Nanobody variants against a bacterial DUF5615 domain-containing protein

The binder covers a patch of the target formed by a strand near the start of the chain, the loop that follows it, a methionine from another loop and one face of a helix. The target is a bacterial DUF5615 domain-containing protein, and the sequence shown may be a single domain of it.

Target sequence: MSAYITLVTPMLDEECLIAALVDQGIAQSVIERSTTPVELRGWQKGRQANIVLRKEHTGDAYNDIGFLATNMGYTAILSNDYARFGTEWLGRVNARYQVHYAAKQERLAAAERRRLEEERQRVVEAQRHAVHERAKKMGYQVKETREGEKIRLVLVKRTY

The binder is a nanobody of 125 residues, numbered sequentially along the chain and not by an antibody scheme.

Starting sequence: QVQLQESGGGTVQPGGSLKLSCSAAPEHFSSLKAMGWFRQAPGQEREFVAGIFSAGGNTYYADSVKGRFTISRDNAMNAVYLQMNSVKAEDTAVYYCAALSAFFLSLDASLWEYWGQGTQVTVSS

Structure prediction before any mutation:
């Protein structure tokens, strides 16, 4: 007979946790996800989780297992004597979680760098357009030169 | 051989404050990924009080102490602290520092790897 154990973790990111579970050989199709906690079927009643692995898919004779979302992280709800999905397994899940989390943070940082560069280029282009429009109305031509990252605009008066 | 050393226990009046400390040798402290406090009153089982993770500093508290106790970690001092404020008679217990090399923590005392010897806190008028 198996009791539940609850193990508080600092893992907050659902996407990274799901990816880590998949890395450990769990098919994504058997990982149940719910925004409202659902009951785990087990020897002890009253346990709930947002991410559920049913015993038919884990091979546990007695207990479903899962992860309950909290504002402090996911709490793992595991069988106390089913070593395939015990504390060593949870350690391997965390190792994969950290890899996915680091990769996700790098992707987000790269996307933000691109967004800021695009914004900068839009500002520069708007400034260039404004100079060209004003110069055109005053009868000037605009000569552009590039000096590194700077663009120099020189007004050239038309003579003829 | 991780050894945890507690200090700061003593007698305090109801509504008062007390700060507990728990330290380990520097060569061991960095491997302790979760640290926390349990307490045991006479005739009762050890009960979880507070825990803190080394990464990110995330904290977790038993409902009976939320808002009154604060756990903190100081890596430069290789120590974890429990600031006990607004103490009550029911806070009287032996307080134990506990630690894990694993990234998780548990309310179940049996899952914690390392323990201090305990420090007595007595709340009395």
């Amino acid at each position: 007979m198996s009791a539940y154990i609850t193990l508080v973790t600092p893992m907050l990111d659902e996407e990274c946790l799901i990816a880590a579970l998949v890395d450990q050989g769990i098919a994504q199709s058997v990982i149940e996800r719910s925004t409202t906690p659902v009951e785990l079927r087990g020897w002890q009643k009253g346990r709930q989780a947002n991410i559920v692995l049913r015993k038919e898919h884990t091979g546990d004779a007695y207990n479903d297992i899962g992860f309950l979302a909290t504002n402090m992280g996911y709490t793992a709800i595991l069988s106390n004597d089913y070593a395939r999905f015990g504390t060593e397994w949870l350690g391997r899940v965390n190792a994969r979680y950290q890899v996915h989390y680091a990769a996700k943070q790098e992707r987000l940082a790269a996307a933000e760098r691109r967004r800021l560069e695009e914004e900068r280029q839009r500002v520069v282009e708007a400034q260039r357009h404004a100079v060209h429009e004003r110069a055109k109305k005053m009868g000037y031509q605009v000569k552009e030169t590039r000096e590194g990252e700077k663009i120099r605009l020189v007004l050239v008066k038309r003579t003829y | 051989q991780v050894q945890l050393q507690e200090s700061g226990g003593g007698t305090v009046q109801p509504g008062g404050s007390l700060k507990l400390s728990c330290s380990a040798a520097p060569e061991h402290f960095s491997s302790l990924k979760a640290m926390g406090w349990f307490r045991q009153a006479p005739g009762q089982e050890r009960e979880f009080v507070a825990g803190i993770f080394s990464a990110g500093g995330n904290t977790y508290y038993a409902d009976s102490v939320k808002g009154r106790f604060t756990i903190s970690r100081d890596n430069a001092m290789n120590a974890v602290y429990l600031q006990m404020n607004s103490v009550k008679a029911e806070d009287t217990a032996v307080y134990y520092c506990a630690a894990l090399s694993a990234f998780f923590l548990s309310l179940d005392a049996s899952l914690w790897e390392y323990w201090g010897q305990g420090t007595q806190v007595t709340v009395s008028s």

On the target, the strand includes I5 to V8, the loop runs through T9, P10 and M11, and the helix presents T87, L90, G91 and N94. The nanobody approaches with its CDR2 and CDR3 loops. Every structure and binding outcome here is computed, and none comes from an experiment. Each variant is built on the best design so far, called the reference, and compared with it.

1. What does L105I do in the binder's CDR3? Result: predicted binding is about the same. Leucine forms a backbone-to-backbone hydrogen bond with target V8 and rests against that residue, and isoleucine does both too. The two side chains are equal in size and similarly hydrophobic, which may be enough in this setting. The starting design remains the reference.

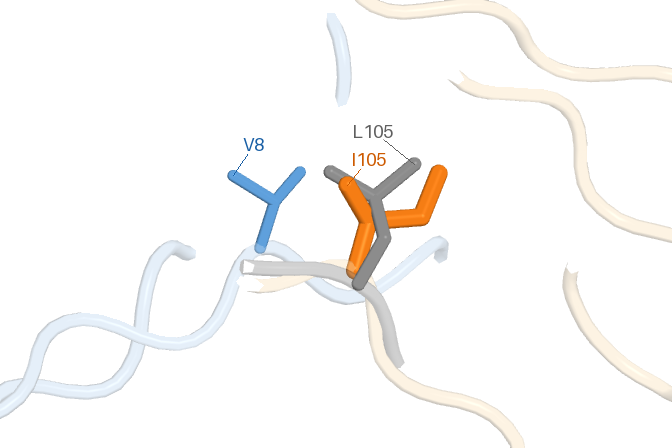
L105I beside target V8, with the old side chain in gray, the new one in orange and the target in blue. The close-ups each come from a single predicted structure, whose polar contacts are dashed; some don't hold up in repeat predictions, and the text doesn't count them.

2. How does L111V, further along CDR3, fare? Result: a predicted gain. Leucine only grazes target L7, whereas valine settles against both I5 and L7. The shorter side chain probably fits these hydrophobic strand residues more closely, so a smaller residue can make more contact. L111V is carried forward in the new reference.

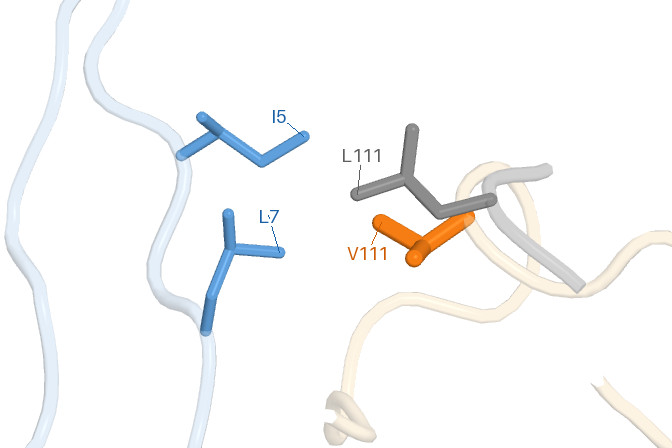
L111V with target I5 and L7.

3. What follows from pairing T59D in CDR2 with F103L in CDR3? Result: the variant is less likely to bind, by the model. Position 59 just brushes target M72 with either side chain. F103 lies against target T9, P10, L90 and N94, bridging loop and helix. Leucine keeps P10, reaches Q98 and hydrogen bonds through its backbone to N94, but gives up T9 and L90. Elsewhere, binder N58 picks up M72 and binder F104 picks up L90. Losing the broad aromatic ring is a plausible cause, though the new charge at 59 may contribute. Neither replacement is kept.

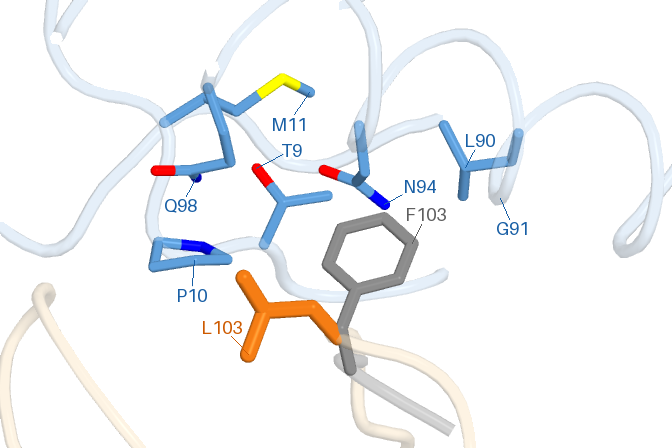
F103L with target T9, P10, M11, L90, G91, N94 and Q98.

4. What happens with L105D in CDR3? Result: a large predicted loss. The model can no longer place the binder with confidence, so there are no new contacts to read. In the reference, leucine sits against hydrophobic target V8, next to the backbone hydrogen bond between them. Burying a charged aspartate there would probably be costly, since it must shed water to do so. The reference is unchanged.

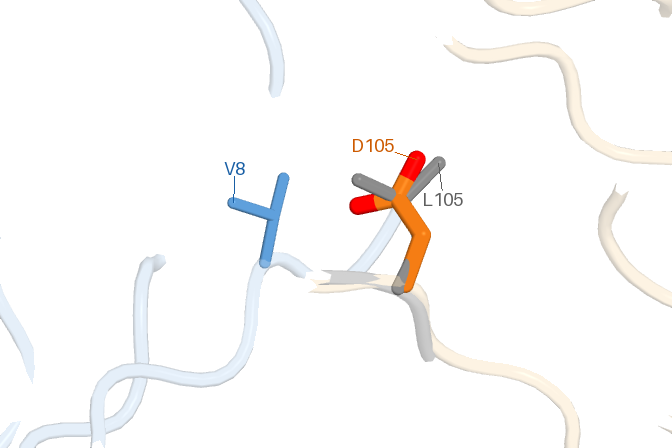
L105D with target V8.

5. How does the binder respond to F104V and S106L together in CDR3? Result: by the model, it is far less likely to bind, and no dependable bound arrangement emerges. In the reference, F104 spans target L7 on the strand and T87 on the helix, while S106 hydrogen bonds to the backbone of target T6. Valine may be too short to span that gap, and leucine may be too bulky so near the strand. Their effects cannot be separated, and both are dropped.

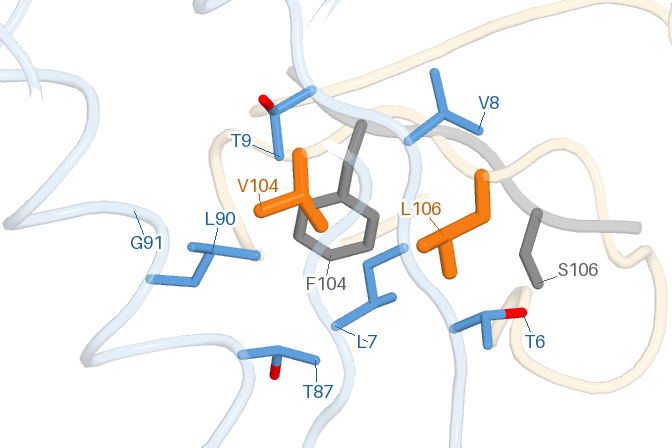
F104V and S106L with target T6, L7, V8, T9, T87, L90 and G91.

6. What about S106R combined with V111A, both in CDR3? Result: the predicted loss is large, and the binder's position on the target is uncertain. Arginine puts a long, charged side chain where serine sits close to the backbone of target T6. Alanine trims away the methyl groups that valine offers to target I5 and L7. Crowding at one position, a gap at the other, or both could be responsible. The reference stands.

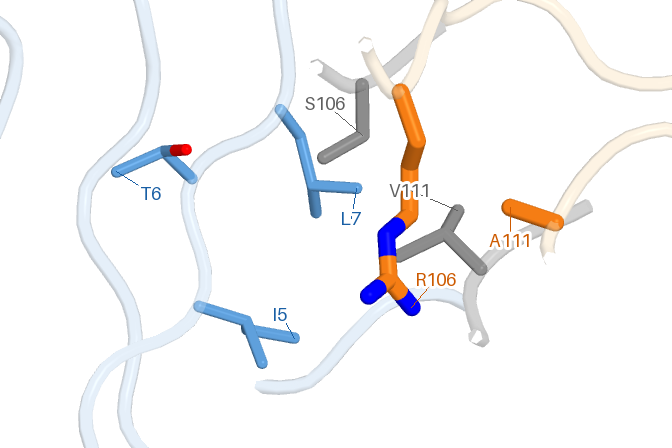
S106R and V111A with target I5, T6 and L7.

7. Does A55S in CDR2 make a difference? Result: the model sees essentially no change in binding. Neither alanine nor serine stays in contact with the target, so the added hydroxyl presumably has nothing there to engage. The replacement is not carried forward.

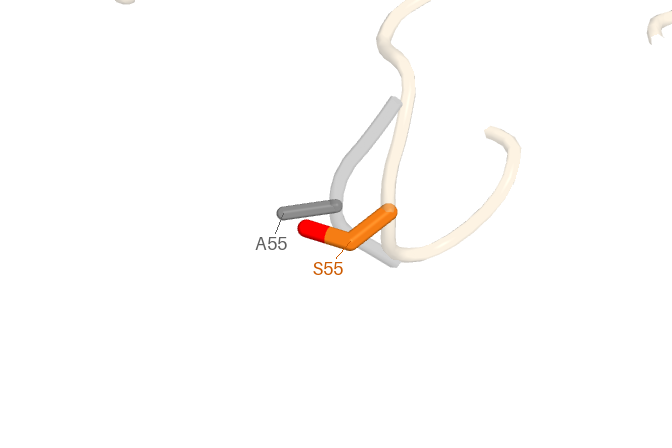
A55S, with no target residue near enough to be drawn.

8. What does L105I do now that the reference carries V111? Result: a large predicted loss. Isoleucine retains the backbone hydrogen bond with target V8 but no longer nestles against that residue. Binder F103 also loses its hold on target T9, P10 and L90. Isoleucine branches closer to the backbone than leucine does, and may shift this part of CDR3. Since the same replacement is neutral in variant 1, any such effect seems to depend on the rest of the loop. L105 stays.

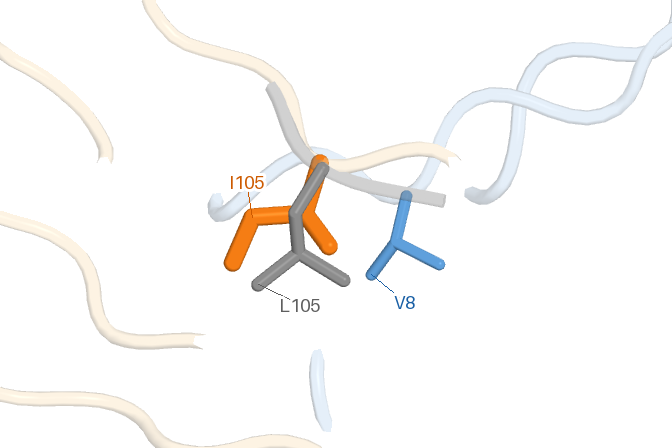
L105I with target V8.

9. How do Y60N in CDR2 and V111M in CDR3 fare as a pair? Result: this variant is less likely to bind, by the model. Tyrosine lies against target V8 and M72, which asparagine only skims. Methionine at 111 gives up valine's close fit with target I5 and L7, making only faint contact with L7 and T87. A polar amide may suit its hydrophobic neighbours poorly, and methionine may be too long for its site, but neither is tested alone. Both are discarded.

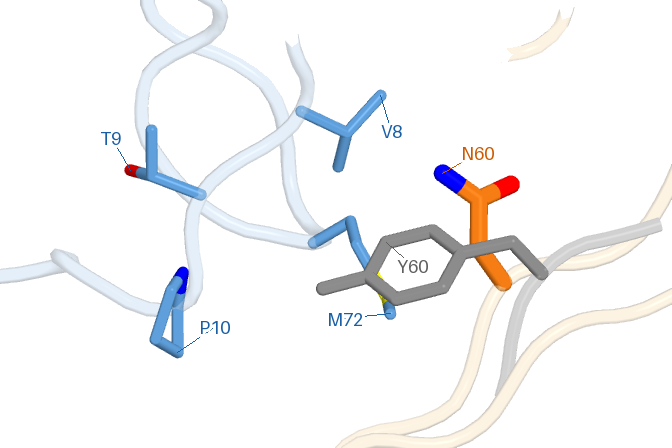
Y60N with target V8, T9, P10 and M72.

10. What is the effect of K33G in CDR1? Result: predicted binding holds about level. The replacement removes a positive charge and allows more backbone flexibility, but neither residue has a lasting contact with the target, which probably explains the indifference. The reference keeps K33.

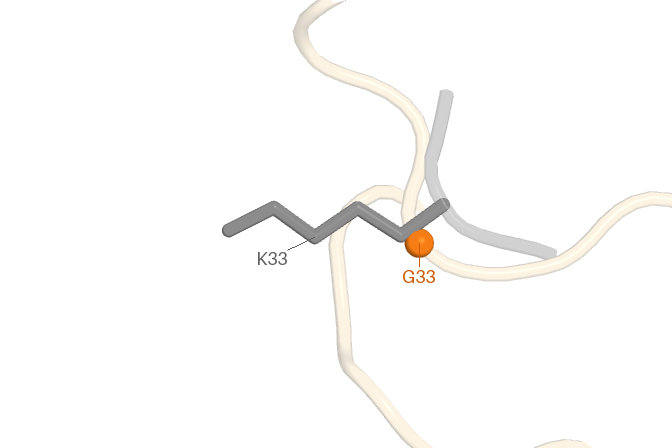
K33G, with no target residue close enough to be shown.

11. What comes of S54M and Y60V together in CDR2? Result: a predicted gain. Position 54 makes no consistent contact with the target as serine or methionine. At 60, valine touches target V8 and M72 only lightly, where tyrosine rests firmly against them. The contacts do not explain the gain, and neither replacement can take the credit alone. Both join L111V in the new reference.

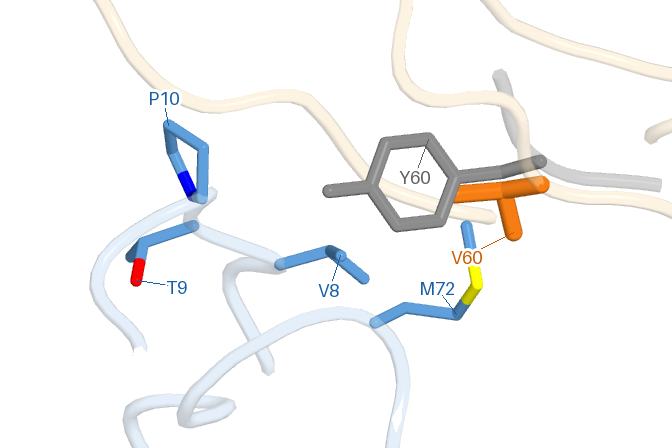
Y60V with target V8, T9, P10 and M72.

12. What happens when V60Y in CDR2 is combined with L105I in CDR3? Result: the model rates the variant far less likely to bind. The restored tyrosine leans on target V8 but does not reach M72. Isoleucine keeps its backbone hydrogen bond with V8 while losing the close side-chain fit, and binder F103 comes away from target T9 and L90. The pattern resembles variant 8, which points toward L105I, although tyrosine may share the responsibility. Neither is kept.

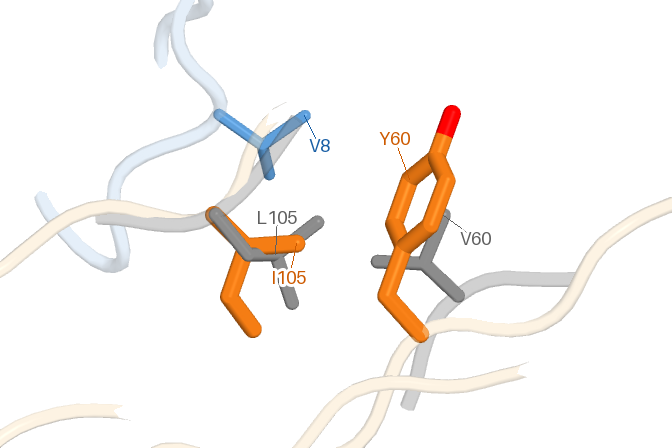
L105I and V60Y with target V8.

13. How does L105I fare by itself in the reference carrying M54, V60 and V111? Result: a predicted loss, though smaller than in variant 12. Again the backbone hydrogen bond with target V8 survives and the snug contact with that residue does not. The comparison suggests that both replacements contribute in variant 12, and that leucine's shape suits this version of CDR3 better. The reference keeps L105.

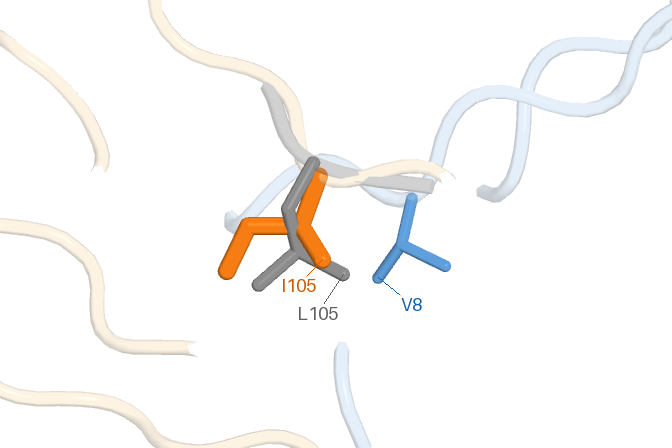
L105I with target V8.

14. What does F53A do in CDR2? Result: by the model, binding becomes less likely. Phenylalanine covers target V8, T9 and P10, where the strand runs into the loop, and alanine makes no sustained contact. Binder N58 gains contact with target M72, but apparently this does not compensate. The aromatic ring probably supplies useful nonpolar surface that a lone methyl group cannot. F53 is retained.

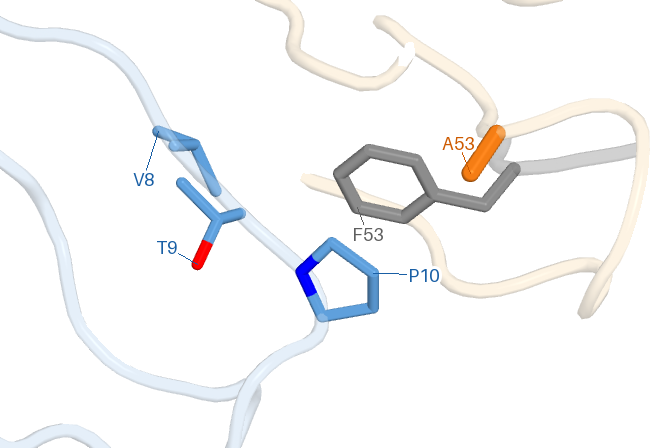
F53A with target V8, T9 and P10.

15. What is the outcome of S106A in CDR3? Result: a predicted gain. Serine's hydrogen bond to the backbone of target T6 disappears, and alanine only brushes T6 and L7. However, binder L107 now forms a backbone-to-backbone hydrogen bond with T6 and lies against T6 and V8. Binder L105 loses its close packing with V8. Removing the hydroxyl seems to let CDR3 pair further along the target strand, a trade that outweighs the lost contacts. S106A is carried forward.

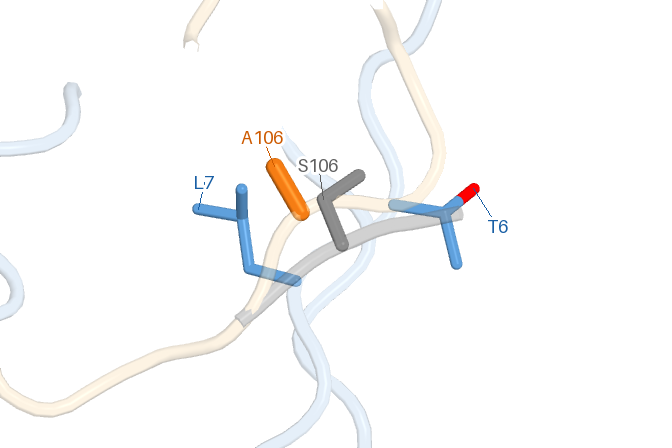
S106A with target T6 and L7.

Variant 15 is the best design overall, carrying S54M, Y60V, S106A and L111V. It shows a large predicted gain over the start, and its interface is modelled with confidence.

Final sequence: QVQLQESGGGTVQPGGSLKLSCSAAPEHFSSLKAMGWFRQAPGQEREFVAGIFMAGGNTVYADSVKGRFTISRDNAMNAVYLQMNSVKAEDTAVYYCAALSAFFLALDASVWEYWGQGTQVTVSS

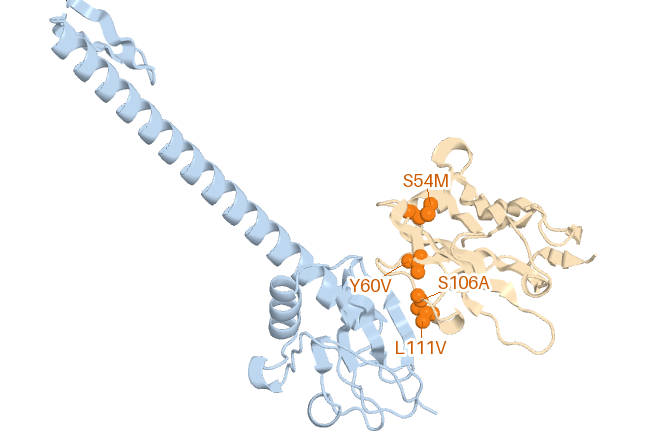
The whole final complex, with the target in pale blue, the binder in pale orange and the side chains that differ from the start as orange spheres.

The predictions favor a binder that pairs its backbone with the target's strand and covers the surrounding surface with hydrophobic side chains. In the final design, binder L105 and L107 make backbone hydrogen bonds with target V8 and T6. Binder D108 also bonds to the T6 backbone and rests against I5. Aromatic rings cover the rest: binder F53 on target V8 and P10, F103 across the loop and helix, and F104 between L7, T87 and L90. Shrinking any of them brings a predicted loss, though only F53 is tested alone.

Close to the strand, the predictions favor leucine at binder position 105, a small alanine at 106 and a compact valine at 111. Valine at 60, beside target V8, is favored in the company of M54. Avoid aspartate at 105, and isoleucine there once V111 is present. Bulky residues at 106, and alanine or methionine at 111, appear only in losing pairs and call for caution. The replacements tried at binder positions 33 and 55, away from the interface, make little predicted difference.